# An antibody Fv against a DUF2835 family protein

The target, a DUF2835 family protein from Shewanellaceae (possibly one domain of it): MEFTFSISVSAKQYLAFYQGAATHVDVIDDTGRHLQINARYFRSFVTVSGIQGRFKLTLDSNGSFIELNRL

The starting antibody Fv, heavy and light variable domains: VH: EVQLQQSGTVLARPGASVKMSCEASGYVSSDDEMHWVKQRPGQGLEWIGAIELVNGLTSYIQKFKGKAKLTAVTSTTSVYMELSSLTNEDSAVYYCTLEAMYDGTFYWGQGTLVTVSA VL: EIVLTQSPVTLSVTPGDSVSLSCRASRDIVFFLHWFQQTSHESPRLLIKYATTRASGIPSRFSGSGSGTDFTLSINSVETEDFGMYFCQQSKTDVYTFGGGTKLEIK

Backbone model:
């Protein structure tokens, strides 16, 4: 299963996930589907500007995480 | 509070392999990761690798690729590290540490002493 | 692999002094920097996570600062139990690394 979406999260907002607020980022994909994505999967993409851009999430047939790629 | 219990001291010969364990008790999430760290006598900390508890996906620093093998038992909160082709350079204390993904806390085991001698 | 360089290697102080320990990363690691303390023959313990957040139960005399490539651990009014080794660690990628450590010793 593949989902494409845009995200814009500041570095401060992303840090809040590690300070006990929540473990997941909520996004709406390009077709209107709601996703809860474990914040740790974005770690390699984070910069001083936070997380900005378009991504593709790939899940297996059971909904388990396979990969997250920048588009 | 998470507690980590590591297996006991290992005395091994050069060329052998050793498999050590780390068992977590307390609240452990499947999102958490178990890391392994080497410390030779009088030396600093050296990161070996980590394993994701949910899926068994591993990462290793290049130096330990092919040297260390991490595995996890999905029915328990136990992970194992196997070191192969032992040499005197492998004599060290080996720590496991659990990274709790909820808040980024690290919990440490008591360490396993490995001594390799002819 | 990201190299962390800690300085100074050794810091000799008297209890009551305030000190700063440096950790410099070879690449931008944003805030993915943690500080650990190791005293005597005990396991390391987490002091500061994500550059600035004090771990649970850590006294307020410990504080962390910095982002990007330059990070500092500050200890205001060193106490006798604080002497030992201090390590920084980065978690920016799936391959973590430690700095070489700073020894805090009694003058």
């Amino acid at each position: 299963m593949e989902f494409t979406f845009s995200i814009s999260v500041s570095a401060k907002q992303y840090l809040a996930f590690y300070q006990g607020a929540a473990t997941h980022v909520d996004v709406i994909d390009d077709t209107g589907r709601h996703l809860q994505i474990n914040a740790r999967y974005f770690r390699s993409f984070v910069t001083v500007s936070g997380i900005q851009g378009r991504f593709k999430l790939t899940l297996d047939s059971n909904g388990s995480f396979i990969e997250l790629n920048r588009l | 509070e998470v507690q980590l219990q590591q297996s006991g001291t290992v005395l091994a010969r050069p060329g052998a392999s050793v498999k050590m364990s780390c068992e977590a008790s307390g609240y452990v999430s499947s999102d958490d990761e178990m890391h392994w760290v080497k410390q030779r006598p009088g030396q600093g900390l050296e990161w070996i690798g980590a394993i994701e508890l949910v899926n068994g996906l591993t990462s290793y620093i290049q130096k330990f690729k092919g040297k260390a093998k991490l595995t996890a038992v999905t029915s328990t909160t136990s992970v194992y590290m196997e070191l192969s082709s032992l040499t005197n350079e492998d004599s060290a204390v080996y720590y496991c540490t659990l990274e709790a993904m909820y808040d980024g806390t690290f919990y440490w085991g008591q360490g396993t002493l490995v001594t390799v001698s002819a | 692999e990201i190299v962390l360089t800690q300085s100074p290697v050794t810091l000799s102080v008297t209890p009551g002094d305030s000190v700063s320990l440096s950790c410099r990363a070879s690449r931008d690691i944003v805030f993915f920097l943690h500080w650990f303390q190791q005293t005597s023959h005990e396991s390391p313990r987490l002091l500061i996570k994500y550059a600035t957040t004090r771990a649970s139960g850590i006294p307020s005399r410990f504080s962390g600062s910095g982002s990007g490539t330059d990070f500092t651990l500050s200890i205001n009014s060193v106490e006798t139990e604080d002497f030992g080794m201090y390590f920084c660690q980065q978690s920016k990628t799936d391959v973590y690394t430690f700095g070489g450590g700073t020894k805090l010793e009694i003058k």

The site spanned two helical stretches of the target, one bearing Tyr14, Leu15 and Tyr18 and the other Arg40, Arg43 and Ser44, together with nearby loops. The light chain initially lay across both helices and the loop at Val46, while the heavy chain reached Gly20, Thr23, Asn38 and Arg40.

Nothing here was measured: every structure and outcome was computed. Residues marked heavy or light belong to the binder, and all others to the target. Numbering is sequential along each chain and follows no antibody scheme. Each variant was built on the running best and compared with it.

## The backbone from Arg43 to Val46

The first variant combined light D28V and light K92Y. Light Asp28 had only grazed Val48, whereas light Lys92, in CDR-L3, had hydrogen-bonded to the backbone of Arg43, Ser44 and Val46. The predicted verdict was that binding worsened, and the starting design was retained. The variant could not be placed on the target with confidence. Lysine's amine suits the exposed carbonyls at the end of a helix, and tyrosine probably could not stand in for it, though the other swap may have contributed.

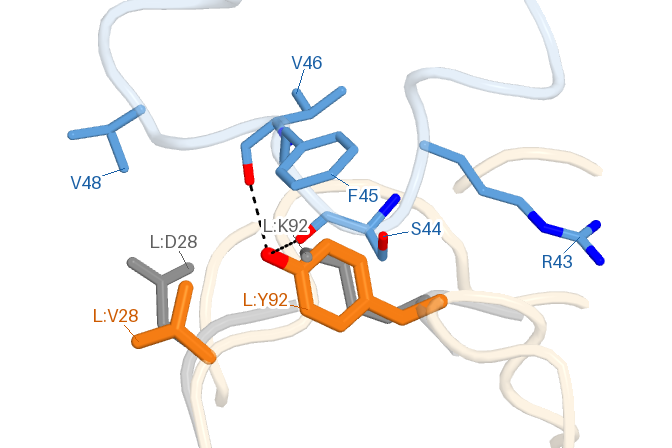
Light K92Y and light D28V near target Arg43 to Val46 and Val48, with old side chains in gray, new ones in orange and target residues in blue. In every panel, a dashed line is a polar contact in that particular model; the text follows the consensus of the predictions, so the two can differ.

The next variant paired heavy V54W with light K92E. Heavy Val54 had made no lasting contact, and light Lys92 had held the same stretch of backbone. The predicted effect was weaker binding, so neither swap was kept. Again no reliable pose emerged. A carboxylate cannot donate hydrogen bonds to carbonyls, and the two variants together suggested that the lysine mattered, although it was never replaced alone.

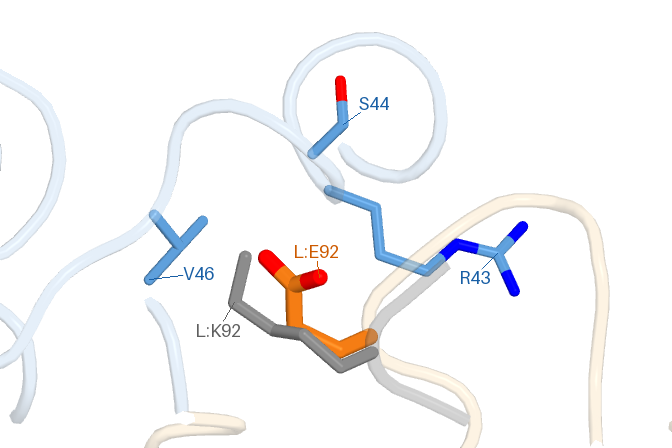
Light K92E beside target Arg43, Ser44 and Val46.

## The Leu15 helix and the Val46 loop

Light Y50V changed a CDR-L2 tyrosine that had rested against Leu15 and Tyr18. This swap was predicted to make the Fv bind better, and it entered the running best. Light Val50 touched the same residues. Around it, light Lys49 gained a hydrogen bond to the Tyr18 backbone, light Phe31 reached Val46, and heavy Met101 met Asn38. The smaller side chain may have let the Fv settle closer while preserving the hydrophobic contact.

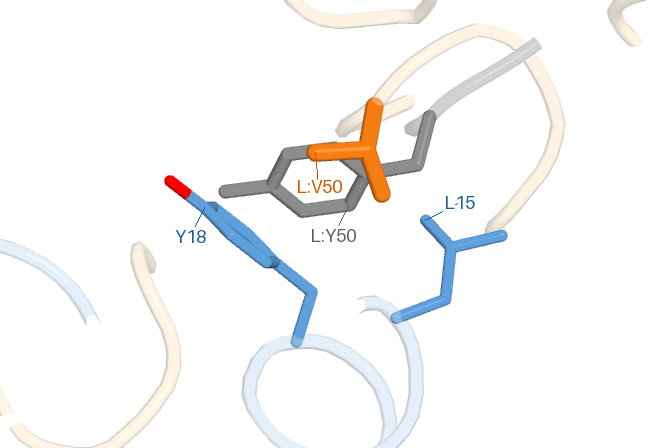
Light Y50V with target Leu15 and Tyr18.

Light V30Y enlarged a CDR-L1 residue that had packed against Val46 and Thr47. Introducing it lowered predicted binding, and the valine stayed. Light Tyr30 preserved those contacts and extended to Val48, so the contacts did not explain the loss. Touching more of the target was not sufficient in this setting.

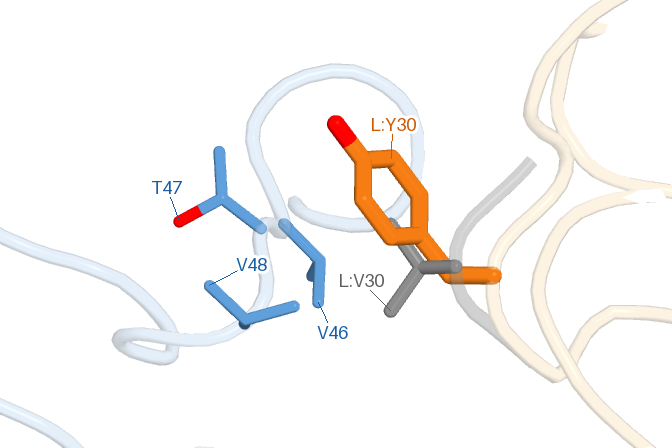
Light V30Y along the target loop of Val46, Thr47 and Val48.

Light T53H came together with light T93N. Light Thr53 had leaned on Gln19, and light Thr93 had brushed Arg43. The computed verdict was that binding held steady, leaving the running best unchanged. Light His53 added packing on Leu15 and a hydrogen bond to Gln19, while light Asn93 only skimmed Arg43 and Ser44. Elsewhere, heavy Met101 left Asn38 and light Tyr96 lost a hydrogen bond to Arg40, so gains and losses may have cancelled.

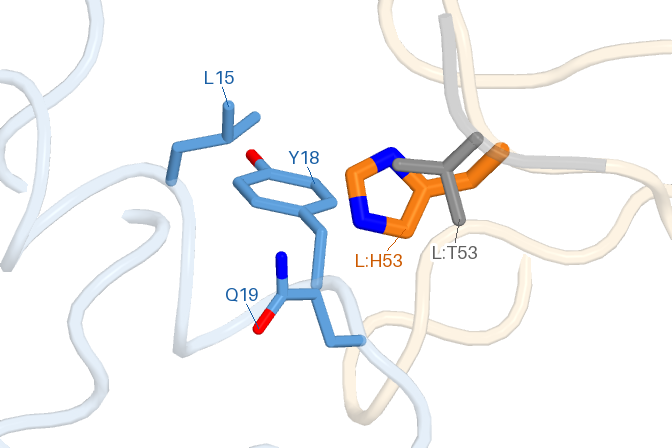
Light T53H near target Leu15, Tyr18 and Gln19.

## Thr23 and the flanks of the arginines

Heavy Y102S was combined with light Y96R. Heavy Tyr102, in CDR-H3, had packed on Thr23, while light Tyr96 had lain against Arg43 and hydrogen-bonded to both it and Arg40. Binding was expected to be neither appreciably stronger nor weaker, and the pair was not adopted. Heavy Ser102 made only glancing contact with Phe17 and Thr23, and light Arg96 put a positive charge close to Arg43. However, light Asp94 formed a salt bridge with Arg43 and the backbone of heavy Ala100 bonded to Arg40, which may have offset the repulsion.

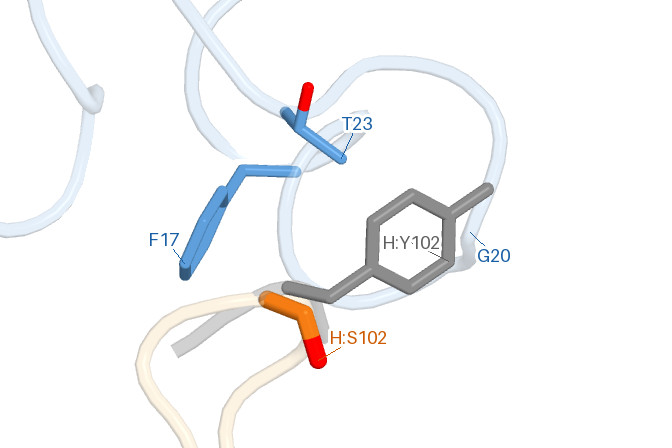
Heavy Y102S near target Phe17, Gly20 and Thr23.

Heavy D31S and light V30L followed. Heavy Asp31 had been in marginal contact with Asn38, and light Val30 had sat against Val46 and Thr47. The pair was modelled as binding worse and was set aside. Heavy Ser31 grazed Asn38 and Arg40, and light Leu30 touched the same residues as the valine had. Light Phe31 came away from Val46, and light Tyr96 lost its bond to Arg40. The longer leucine may have nudged its neighbour, or removing an acid near Arg40 may have been costly; the variant could not separate the two.

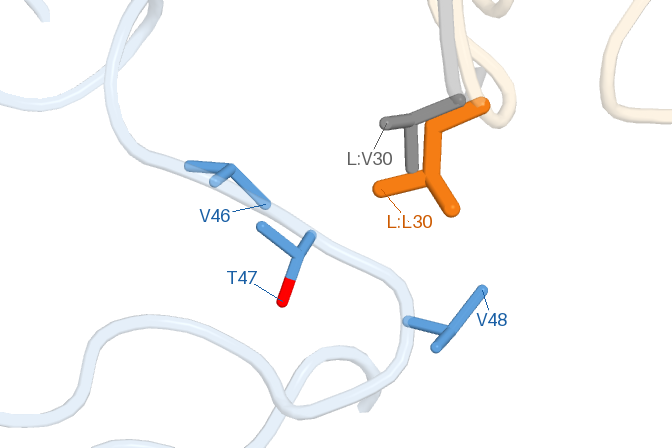
Light V30L beside target Val46, Thr47 and Val48.

Heavy Y102W was tried with light H34M. Heavy Tyr102 had rested on Thr23, and light His34 had no persistent contact. Introducing the two left predicted binding about the same, and the running best stood. Neither new side chain held on to the target, and the bond from light Tyr96 to Arg40 disappeared. Since variants with either serine or tryptophan at heavy 102 had fared about equally, that position appeared to contribute little.

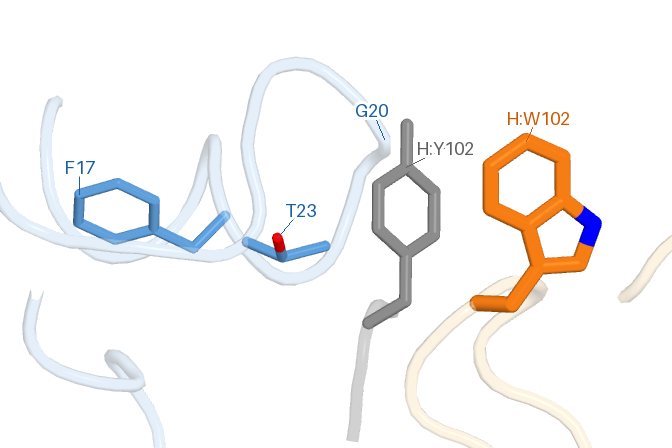
Heavy Y102W with target Phe17, Gly20 and Thr23.

## Between Tyr14 and Arg43

Light F32K and light Y96N replaced two aromatic residues. Light Phe32 had nestled among Tyr14, Tyr18, Arg43 and Val46, and light Tyr96 had engaged Arg40 and Arg43. The predicted verdict was that binding worsened greatly, and both swaps were dropped. No dependable pose was found. Lysine would have brought a charge into a largely hydrophobic patch beside an arginine. Because light Tyr96 had already been replaced without a net loss, the change at light 32 was the likelier cause, though this remained an inference.

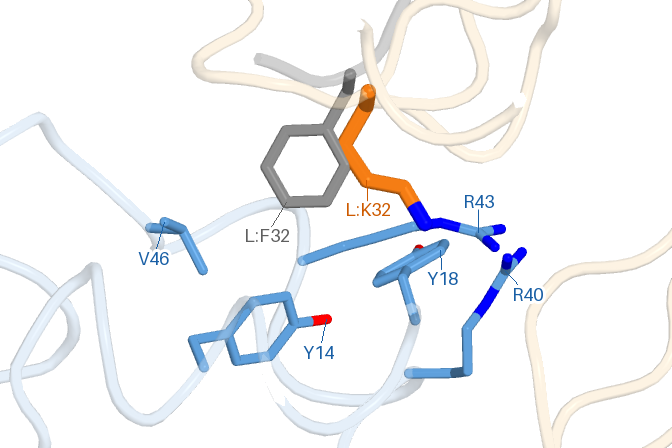
Light F32K, overlaid on the earlier design's pose, among target Tyr14, Tyr18, Arg40, Arg43 and Val46.

Light F31L, made alone, altered a residue that had packed against Tyr14, Leu15 and Val46. Its expected effect was weaker binding, so the phenylalanine remained. Light Leu31 reached only Leu15. In this design, the ring apparently bridged the helix and the loop in a way the smaller leucine could not.

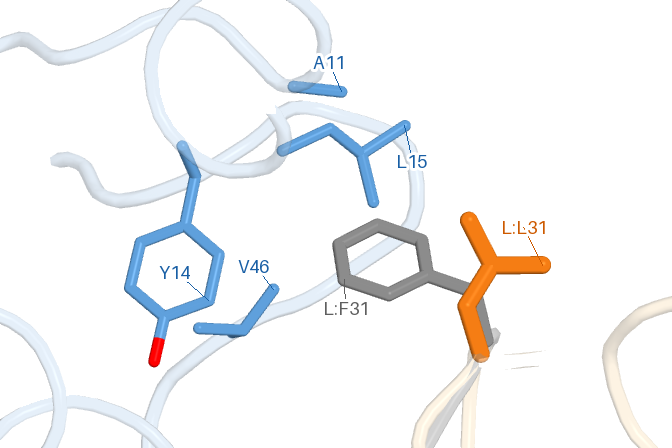
Light F31L near target Ala11, Tyr14, Leu15 and Val46.

Light S91A was paired with light Y96R. Light Ser91 had hydrogen-bonded to Arg43 through its backbone, and light Tyr96 had bonded to both arginines. The variant was predicted to bind much as before and was not carried forward. Light Ala91 kept the backbone bond, which needed no hydroxyl. Light Arg96 again sat close to the like charge of Arg43, and light Asp94 again supplied a salt bridge. The backbone of heavy Asp31 also bonded to Arg40, and heavy Glu52 to Tyr41. These new contacts plausibly compensated for the lost tyrosine.

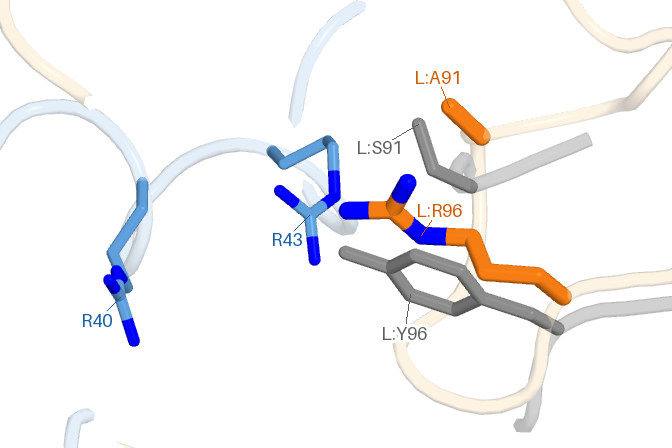
Light Y96R and light S91A with target Arg40 and Arg43.

## CDR-L1 and CDR-L3 across the site

Light V30Y returned, this time with light S91F. Light Val30 had touched Val46 and Thr47, and light Ser91 had offered its backbone to Arg43. Introducing the pair raised predicted binding, and the variant became the running best. Light Tyr30 lay on Thr47 and Val48, while light Phe91 kept the backbone bond and packed against Tyr18 and Arg43.

The heavy chain's contacts shifted too. Heavy Glu52 gained a salt bridge to Arg40 and a hydrogen bond to Tyr41, and the backbone of heavy Asp31 bonded to Arg40. Heavy Glu99 lost its salt bridge to Arg40, and heavy Met101 left Asn38 and Arg40. Light V30Y alone had fared worse on the same parent, so adding light S91F made the difference, probably by filling space between the helices. Whether the tyrosine helped in its company was unresolved.

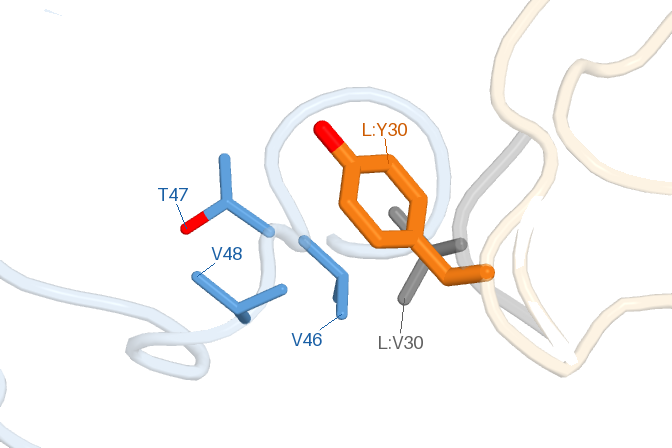
Light V30Y next to target Val46, Thr47 and Val48.

Heavy D31L was then combined with light Y30E. Heavy Asp31 had a backbone hydrogen bond to Arg40, and light Tyr30 had covered Thr47 and Val48. The computed verdict was that binding worsened sharply, and neither swap was kept. The modelled complex was too uncertain to yield contacts. Removing an acid near Arg40 and placing one against an uncharged, partly hydrophobic loop could each have done harm.

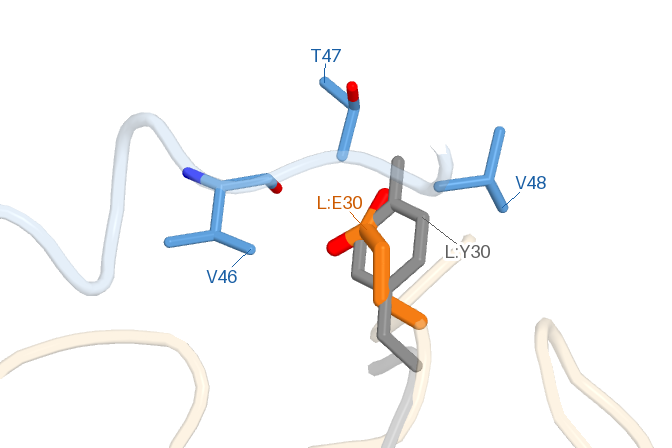
Light Y30E at the target loop of Val46, Thr47 and Val48.

Heavy D31H came with light F32I. Heavy Asp31 had bonded to Arg40 through its backbone, and light Phe32 had pressed against Tyr14, Arg43 and Val46. The modelled effect was much weaker binding, and the running best was retained. Heavy His31 preserved the backbone bond, but light Ile32 scarcely reached the ring's former partners. Light Phe31 gained Ala11 and Val46, and heavy Met101 regained Asn38. Meanwhile, packing was lost between heavy Glu52 and Tyr41, heavy Leu57 and Phe65, and light Tyr30 and Val48. Hydrophobicity without a broad, flat ring seemed insufficient at light 32, although the loss of the heavy-chain acid may have shared the blame.

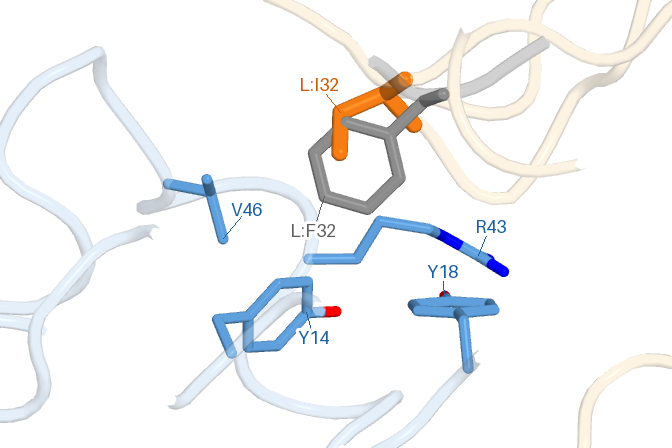
Light F32I among target Tyr14, Tyr18, Arg43 and Val46.

Light F31L was revisited alongside light Y96E. Light Phe31 had packed on Tyr14 and Leu15, and light Tyr96 had both leaned on and hydrogen-bonded to Arg43. The pair was predicted to make the Fv bind better, and both swaps were kept. Light Glu96 formed a salt bridge with Arg43. Light Leu31 only grazed Leu15, but light Tyr30 spread onto Ala11 and Leu15. Light Lys92 exchanged a hydrogen bond to the Ser44 backbone for packing on that residue, while light Val50 left Leu15 and light Thr53 lost a bond to Gln19.

The complementary charge was a plausible source of the gain, and the tyrosine, absent when light F31L was first tried, may have covered for the missing ring. Neither swap was isolated on this parent.

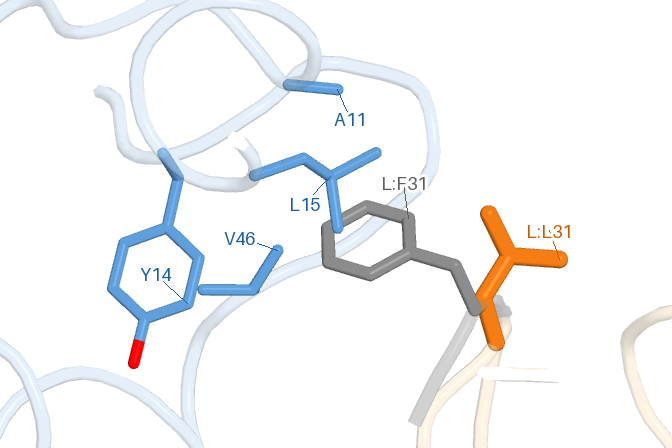
Light F31L with target Ala11, Tyr14, Leu15 and Val46.

## The whole interface

That last variant was the overall best: VH: EVQLQQSGTVLARPGASVKMSCEASGYVSSDDEMHWVKQRPGQGLEWIGAIELVNGLTSYIQKFKGKAKLTAVTSTTSVYMELSSLTNEDSAVYYCTLEAMYDGTFYWGQGTLVTVSA VL: EIVLTQSPVTLSVTPGDSVSLSCRASRDIYLFLHWFQQTSHESPRLLIKVATTRASGIPSRFSGSGSGTDFTLSINSVETEDFGMYFCQQFKTDVETFGGGTKLEIK

It carried V30Y, F31L, Y50V, S91F and Y96E, all in the light chain. Its predicted binding was far better than that of the start, and its modelled interface was confident.

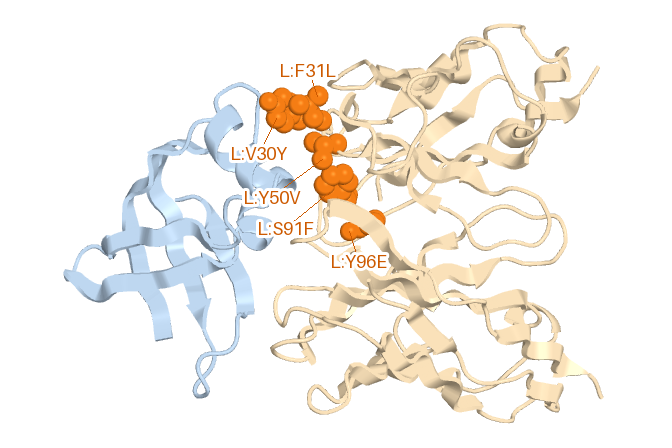
The whole final complex, with the target in pale blue, the binder in pale orange and side chains that differ from the start as orange spheres.

The predictions favored a binder built around Arg43, with phenylalanines at light 32 and light 91 packing against it and reaching Tyr14, Tyr18 and Val46. The best design added an acid at light 96 to pair with its charge, and kept light Lys92 on the neighbouring backbone. Arg40 was met by heavy Glu33, Glu52 and the backbone of Asp31, while heavy Leu57 covered Tyr41 and Phe65. A small hydrophobic residue at light 50 was preferred to tyrosine against Tyr18.

Light 30 and 31 were best judged together, since tyrosine at the first and leucine at the second each lowered predicted binding alone, yet both appeared in the best design. Heavy 102 and light 53 seemed permissive, and arginine at light 96 brought no benefit. On the evidence of paired swaps, the predictions argued against replacing light Phe32, light Lys92 or heavy Asp31, and against placing an acid at light 30.